The target is the molybdopterin synthase catalytic subunit from Fungi incertae sedis.

Target sequence: MPGIDNCKVSEDPLLVQELIDLVKDDGAGAISTFLGTTRNVFEDKQVKTLSYEGYVPMAEKMLYQIIAEAREKWSLINCAIHHKIGEVPVGETSVIVVVSSKHRRASLEACHFLIDELKARVPIWKKEIFVDGTAIWKENCHC

Starting binder sequence: QEETEAEEAYRQLKELEKQADSGNLDIAELRRLLAIIKGLEPEYREFFLRGLMRILAQAIARR

All structures and binding effects here are model predictions, and experiments might show something different.

Q: The starting binder, our baseline, has no reliably modelled contacts. If we change its alanine 6 to arginine, glutamate 7 to aspartate, glutamate 17 to phenylalanine and tyrosine 44 to phenylalanine, do we lose predicted affinity?

A: Yes, predicted affinity falls. The variant's placement is also uncertain, so contacts cannot explain why. The baseline stays until a variant improves on it.

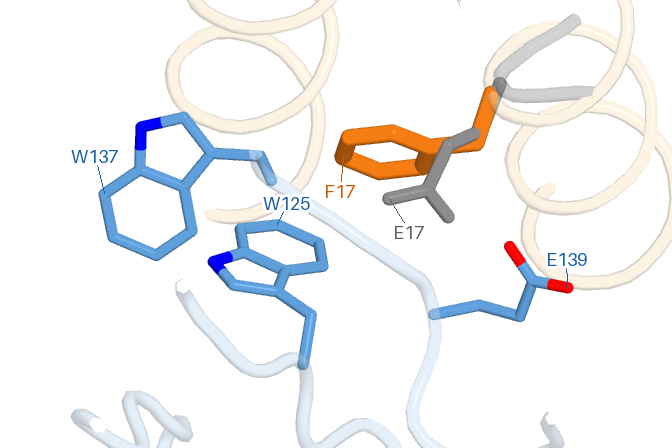
Glutamate 17 to phenylalanine near target Trp125, Trp137 and Glu139, with the old side chain gray, the new orange and target residues blue. Throughout, dashed lines are the polar contacts of just the one model drawn; only those that persist from model to model count as bonds in the text.

Q: Would changing glutamate 3 to phenylalanine and arginine 54 to isoleucine, neither with known contacts, alter predicted binding?

A: Yes, the variant is predicted to bind far more strongly and becomes the baseline. Phe3, in the binder's first helix, packs against target Tyr55, Pro57 and Lys61. Ile54, in the third, meets target Trp125, Trp137 and Lys138. These hydrophobic side chains probably anchor two separate patches.

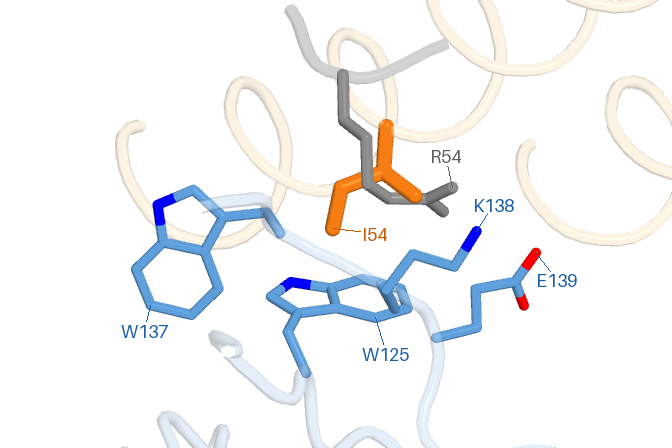
Arginine 54 to isoleucine beside target Trp125, Trp137 and Lys138.

Q: Binder Glu7 pairs with target Lys61, Glu17 lies near target Glu139, Phe47 rests on target Tyr55, Pro123 and Trp125, and Arg50 pairs with target Glu53. Does changing glutamate 7 to phenylalanine, glutamate 17 to arginine, phenylalanine 47 to isoleucine and arginine 50 to glutamine favour or disfavour binding?

A: It strongly disfavours predicted binding, and no reliable placement remains. Giving up a central aromatic ring and two salt bridges may be too much.

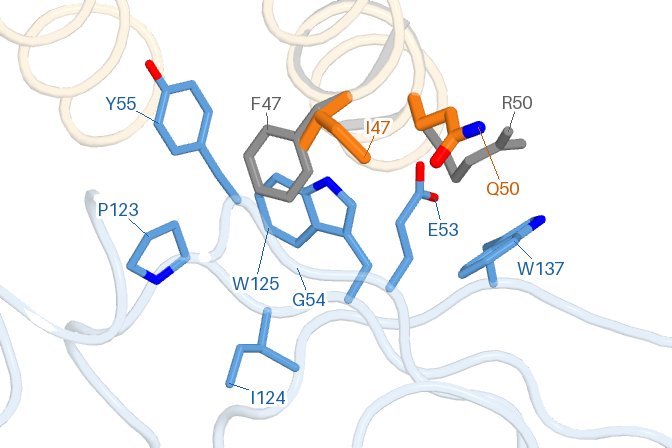
Phenylalanine 47 to isoleucine and arginine 50 to glutamine near target Glu53, Tyr55 and Trp125.

Q: Binder Tyr10 touches target Met58, Met62 and Pro123 and hydrogen-bonds to the Arg121 backbone, while Glu17 faces target Glu139. If we change tyrosine 10 to phenylalanine and glutamate 17 to leucine, do we lose affinity?

A: Yes, predicted affinity falls sharply. The binder shifts, with Phe10 on target residues 121 to 123 and Leu17 on target Lys138 and Glu139. Phenylalanine lacks the hydroxyl for the backbone bond, a possible cause.

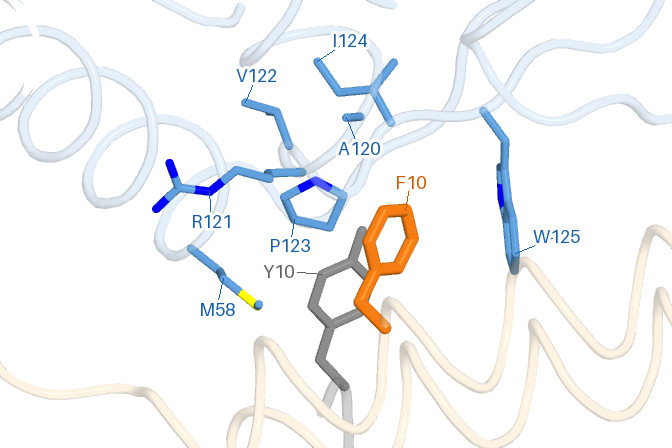
Tyrosine 10 to phenylalanine beside target Arg121, Val122 and Pro123.

Q: Would tyrosine 10 to phenylalanine, removing that same hydroxyl, alter binding when paired with aspartate 21 to asparagine, at a position without steady contact?

A: Yes, predicted binding is far weaker, and the binder cannot be placed reliably. Suspicion grows around the shared replacement, Phe10.

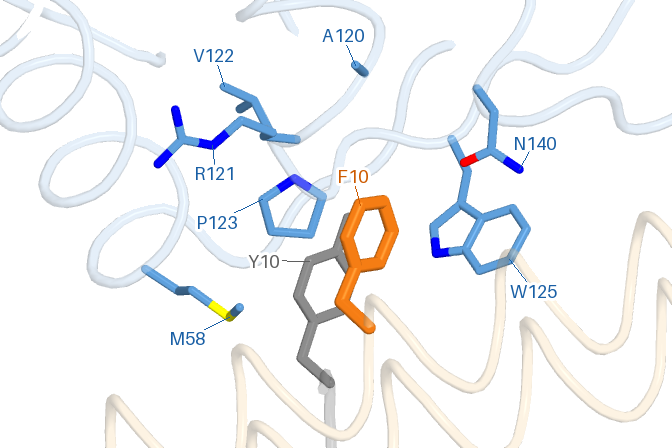
Tyrosine 10 to phenylalanine near target Met58, Arg121 and Pro123.

Q: Binder Gln1, Gln12 and Asp21 make no steady contact, and Glu17 sits near the like charge of target Glu139. Does changing glutamine 1 to serine, glutamine 12 to arginine, glutamate 17 to leucine and aspartate 21 to asparagine favour or disfavour binding?

A: It favours predicted binding, and all four carry forward. The binder shifts: Leu17 packs on target Trp137 and Lys138, while Asn21 touches target Ile136 and hydrogen-bonds to the Trp137 backbone. Ser1 and Arg12 make no steady contact. Trading repulsion for packing plausibly helps, and the two preceding losses now point further toward Phe10.

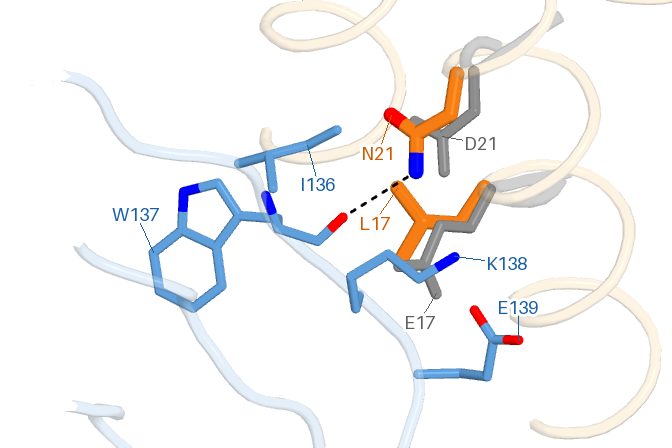
Glutamate 17 to leucine and aspartate 21 to asparagine beside target Ile136, Trp137 and Glu139.

Q: Binder Leu17 lies on target Trp137 and Lys138, and Arg50 pairs with target Glu53. If we change leucine 17 to arginine and arginine 50 to glutamate, do we lose affinity?

A: Yes, predicted affinity drops steeply. Arg17 gains a salt bridge to target Glu139, but leucine's packing and Asn21's contacts disappear. Glu50 probably repels target Glu53.

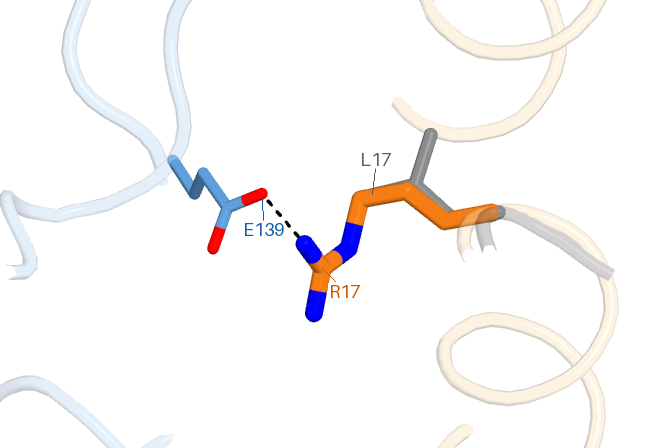
Leucine 17 to arginine beside target Glu139.

Q: Binder Tyr44 packs on target Tyr55 and Met58. Would tyrosine 44 to threonine, with arginine 50 to serine at the Glu53 salt bridge, alter binding?

A: Yes, modelled binding is much weaker. Thr44 touches and hydrogen-bonds to target Tyr55 but misses Met58, and Ser50 has no steady partner. Both seem too short.

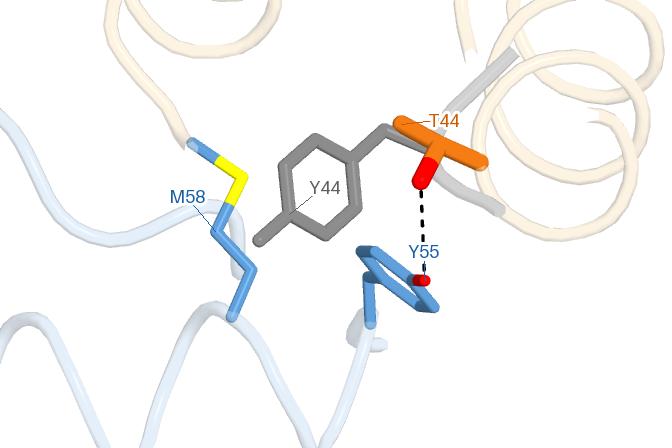
Tyrosine 44 to threonine beside target Tyr55 and Met58.

Q: Does changing leucine 17 to isoleucine, against target Trp137 and Lys138, and tyrosine 44 to glycine, against target Tyr55 and Met58, favour or disfavour binding?

A: It heavily disfavours predicted binding. Ile17 trades target Trp137 for Trp125, and Gly44 only grazes Tyr55. Glycine removes a packing ring and may also destabilise the helix.

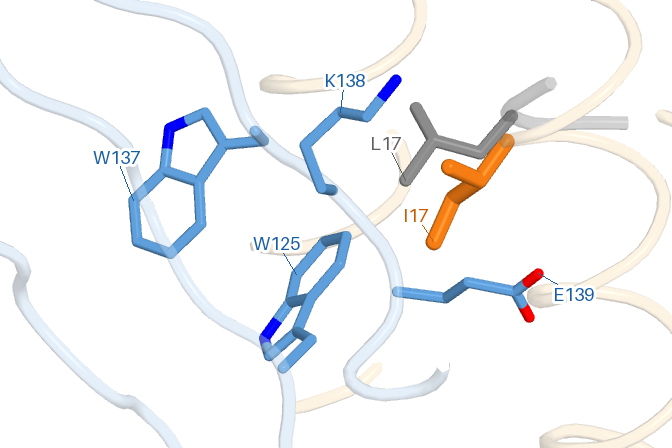
Leucine 17 to isoleucine near target Trp125, Trp137 and Lys138.

Q: Binder Glu7 touches target Met62 and pairs with Arg121, Ser22 has no steady contact, Glu43 grazes target Tyr55, and Ile54 lies on target Trp125 and Trp137. If we change glutamate 7 to glutamine, serine 22 to lysine, glutamate 43 to glutamine and isoleucine 54 to arginine, do we lose affinity?

A: Yes, predicted affinity falls greatly. Gln7 hydrogen-bonds to target Gln65, Gln43 packs on target Tyr55, and Lys22 stays free. Arg54 pairs with target Glu53 but leaves Trp125, suggesting that charge substitutes poorly for hydrophobic packing here.

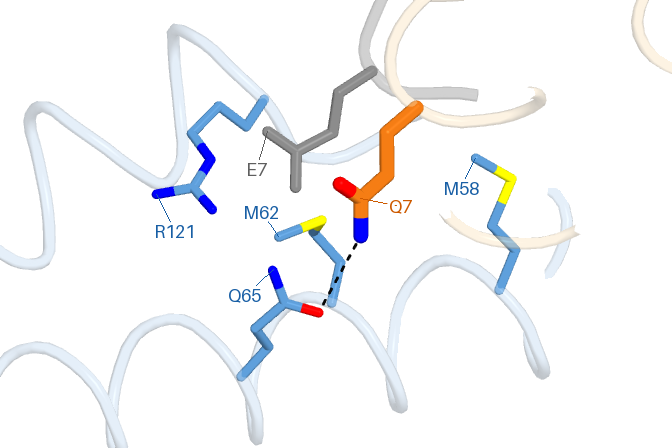
Glutamate 7 to glutamine near target Met62, Gln65 and Arg121.

Q: Binder Phe48 touches target Met58 and Pro123. Would phenylalanine 48 to methionine, with glutamate 7 to alanine at the Arg121 salt bridge, alter binding?

A: Yes, the variant is predicted to bind more strongly and becomes the baseline. Ala7 brushes target Met58 and Met62, and Met48 keeps Met58. Binder Tyr10 and Lys14 gain hydrogen bonds to the backbone of target Val122 and Lys119, respectively. Less bulk may let the helices settle, and the salt bridge appears dispensable.

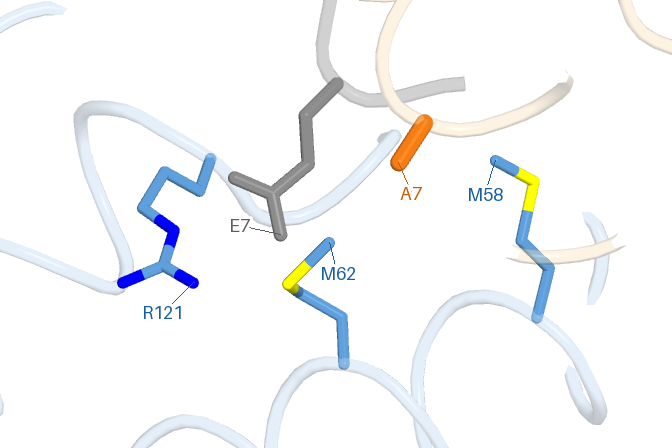
Glutamate 7 to alanine near target Met58, Met62 and Arg121.

Q: Binder Tyr10 now hydrogen-bonds to the backbone of target Val122 and Ile124, while Leu30, in the second helix, has no steady contact. Does changing tyrosine 10 to phenylalanine and leucine 30 to alanine favour or disfavour binding?

A: It disfavours predicted binding. Phe10 packs on target residues 121 to 123 and Trp125 but makes neither bond, again suggesting that the hydroxyl matters. Ala30 stays off the target, though it could affect folding.

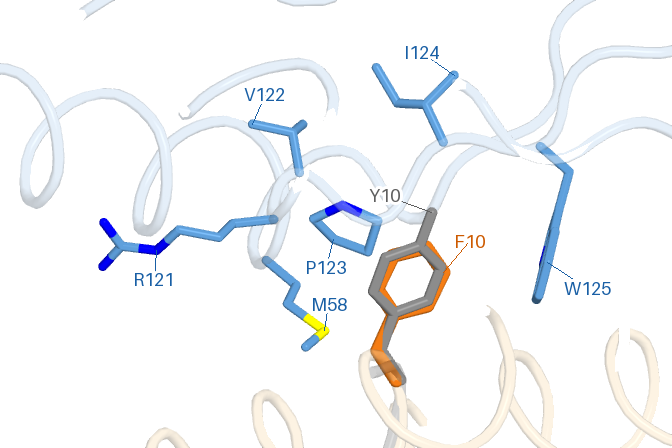
Tyrosine 10 to phenylalanine beside target Val122, Ile124 and Trp125.

Q: Binder Lys14 hydrogen-bonds to the backbone of target Lys119, Ala120 and Asn140, and Tyr44 covers target Tyr55 and Met58. If we change lysine 14 to asparagine and tyrosine 44 to isoleucine, do we lose affinity?

A: Yes, the predicted loss is large. Asn14 keeps only the Asn140 bond, probably for lack of reach, and Ile44 makes no steady contact.

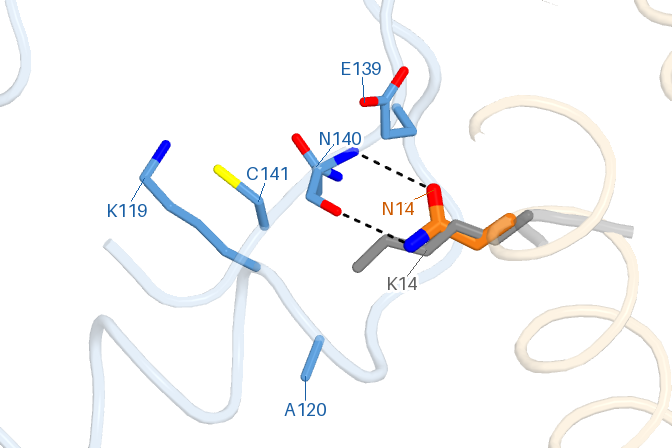
Lysine 14 to asparagine near target Lys119, Ala120 and Asn140.

Q: Binder Phe3 covers target Met58, Lys61 and Met62, Lys14 makes those backbone bonds, Glu43 touches target Tyr55, and Phe47 spans target Gly54, Tyr55, Met58, Pro123 and Trp125. Would changing phenylalanine 3 to tyrosine, lysine 14 to asparagine, glutamate 43 to glutamine and phenylalanine 47 to valine alter binding?

A: Yes, predicted binding is far weaker. Tyr3 keeps only target Met62, Asn14 bonds only to Asn140, Gln43 grazes Met58, and Val47 loses Gly54 and Trp125. Several anchors erode together, so blame cannot be assigned.

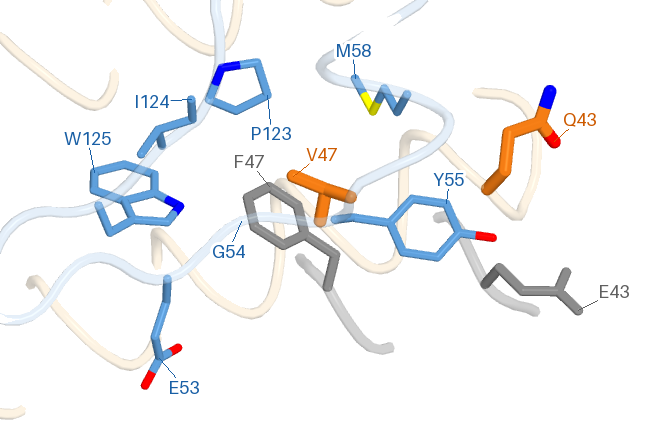
Phenylalanine 47 to valine and glutamate 43 to glutamine near target Tyr55, Met58 and Trp125.

Q: Binder Ala7 brushes target Met58 and Met62, Lys18 touches target Glu139, and Glu43 and Phe47 share target Tyr55. Does changing alanine 7 to arginine, lysine 18 to glutamate, glutamate 43 to arginine and phenylalanine 47 to tyrosine favour or disfavour binding?

A: It strongly disfavours predicted binding. With no dependable placement, reasons are guesses: Glu18 might repel target Glu139, or Tyr47 might bury an unpaired hydroxyl.

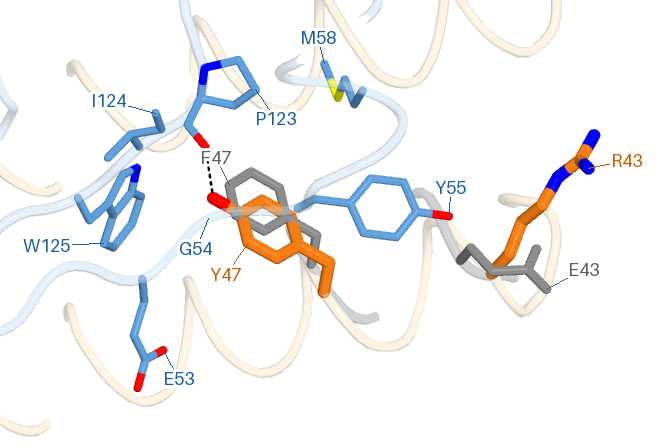
Phenylalanine 47 to tyrosine and glutamate 43 to arginine near target Tyr55, Pro123 and Trp125.

Q: Binder Leu13 touches target Trp125, and Ile55 has no steady contact. If we change leucine 13 to serine and isoleucine 55 to valine, do we lose affinity?

A: No, predicted affinity is essentially kept, and the baseline stays. Ser13 still touches target Trp125 and Val55 stays clear, so both positions seem tolerant.

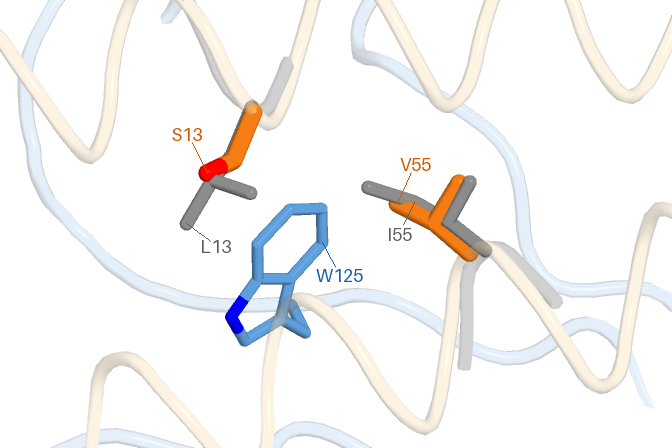
Leucine 13 to serine and isoleucine 55 to valine, with target Trp125.

Q: Binder Gln58 packs on target Ile136 and Trp137 and bonds to the latter's backbone. Would glutamine 58 to histidine, with phenylalanine 3 to leucine against target Met58, Lys61 and Met62, alter binding?

A: Yes, computed binding is much weaker. Leu3 loses target Met62, and His58 exchanges glutamine's contacts for a hydrogen bond to target Lys138. Both ends of the interface probably loosen.

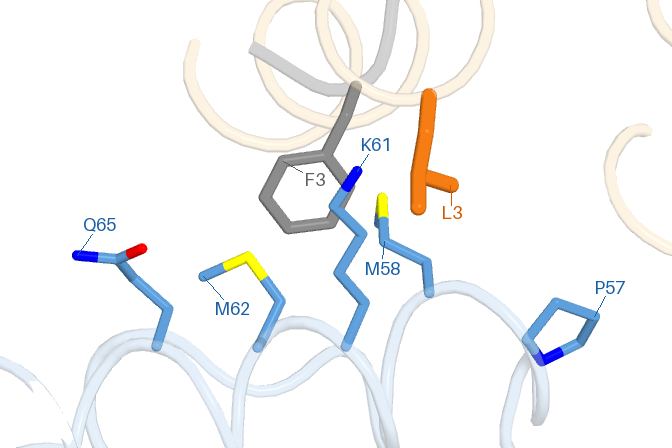
Phenylalanine 3 to leucine beside target Met58, Lys61 and Met62.

Q: Binder Lys14 bonds to the target backbone, and Lys18, Met48 and Arg50 meet target Glu139, Met58 and Glu53, respectively. Does changing lysine 14 to glutamine, lysine 18 to arginine, methionine 48 to valine and arginine 50 to asparagine favour or disfavour binding?

A: It greatly disfavours predicted binding. Arg18 keeps target Glu139, but Gln14 misses Lys119 and Ala120, and Val48 and Asn50 lose their partners. The shorter side chains probably cannot reach.

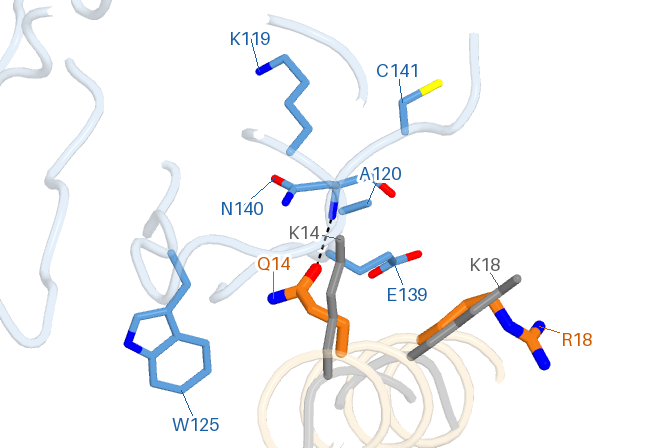
Lysine 14 to glutamine and lysine 18 to arginine near target Lys119, Ala120 and Glu139.

Q: Binder Phe3 and Tyr44 share target Met58, Lys18 touches target Glu139, and Gln58 holds target Ile136 and Trp137. If we change phenylalanine 3 to valine, lysine 18 to glutamine, tyrosine 44 to tryptophan and glutamine 58 to valine, do we lose affinity?

A: Yes, predicted affinity falls steeply. Val3 loses steady contact, Gln18 keeps target Glu139, and Val58 retains only Trp137 packing. Trp44 reaches target Met58, Met62 and Pro123 but leaves Tyr55, and apparently cannot offset the losses.

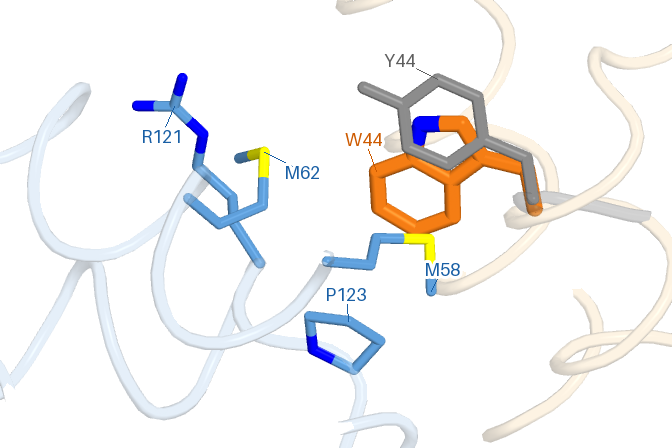
Tyrosine 44 to tryptophan near target Met58, Met62 and Pro123.

The best design is the baseline that gained Ala7 and Met48, also carrying Ser1, Phe3, Arg12, Leu17, Asn21 and Ile54. It is predicted to bind far better than the starting binder, through a confidently modelled interface.

Final sequence: SEFTEAAEAYRRLKELLKQANSGNLDIAELRRLLAIIKGLEPEYREFMLRGLMIILAQAIARR

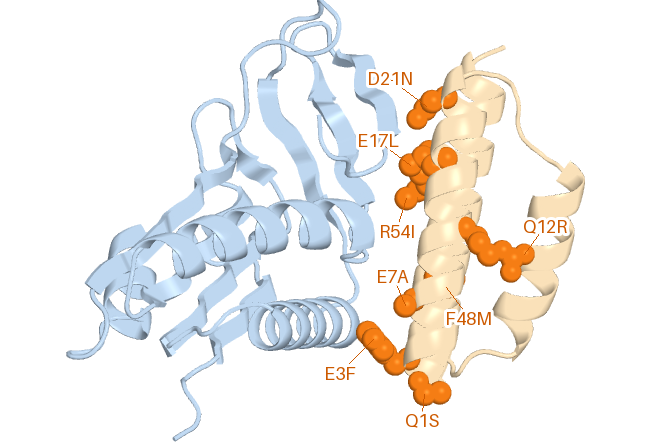
The final complex, with the target pale blue, the binder pale orange and side chains that differ from the start as orange spheres.

The predictions favour hydrophobic packing from the binder's first and third helices, although no replacement was tested alone. Binder Phe3, Tyr44, Phe47 and Met48 surround target Met58, with the rings of Tyr44 and Phe47 also covering Tyr55. Aliphatic Leu17 and Ile54 suit target Trp125 and Trp137.

Polar groups are favoured where they reach a partner: the binder's Tyr10 hydroxyl and long Lys14 for the target backbone around residues 119 to 124, Asn21 and Gln58 for the Trp137 backbone, and Arg50 for Glu53. A small residue suits binder position 7, and positions 13 and 55 appear forgiving. The predictions argue against removing the Tyr10 hydroxyl, shrinking the aromatic anchors, shortening Lys14 or Arg50, charging positions 17 or 54, and placing acids beside target Glu53 or Glu139.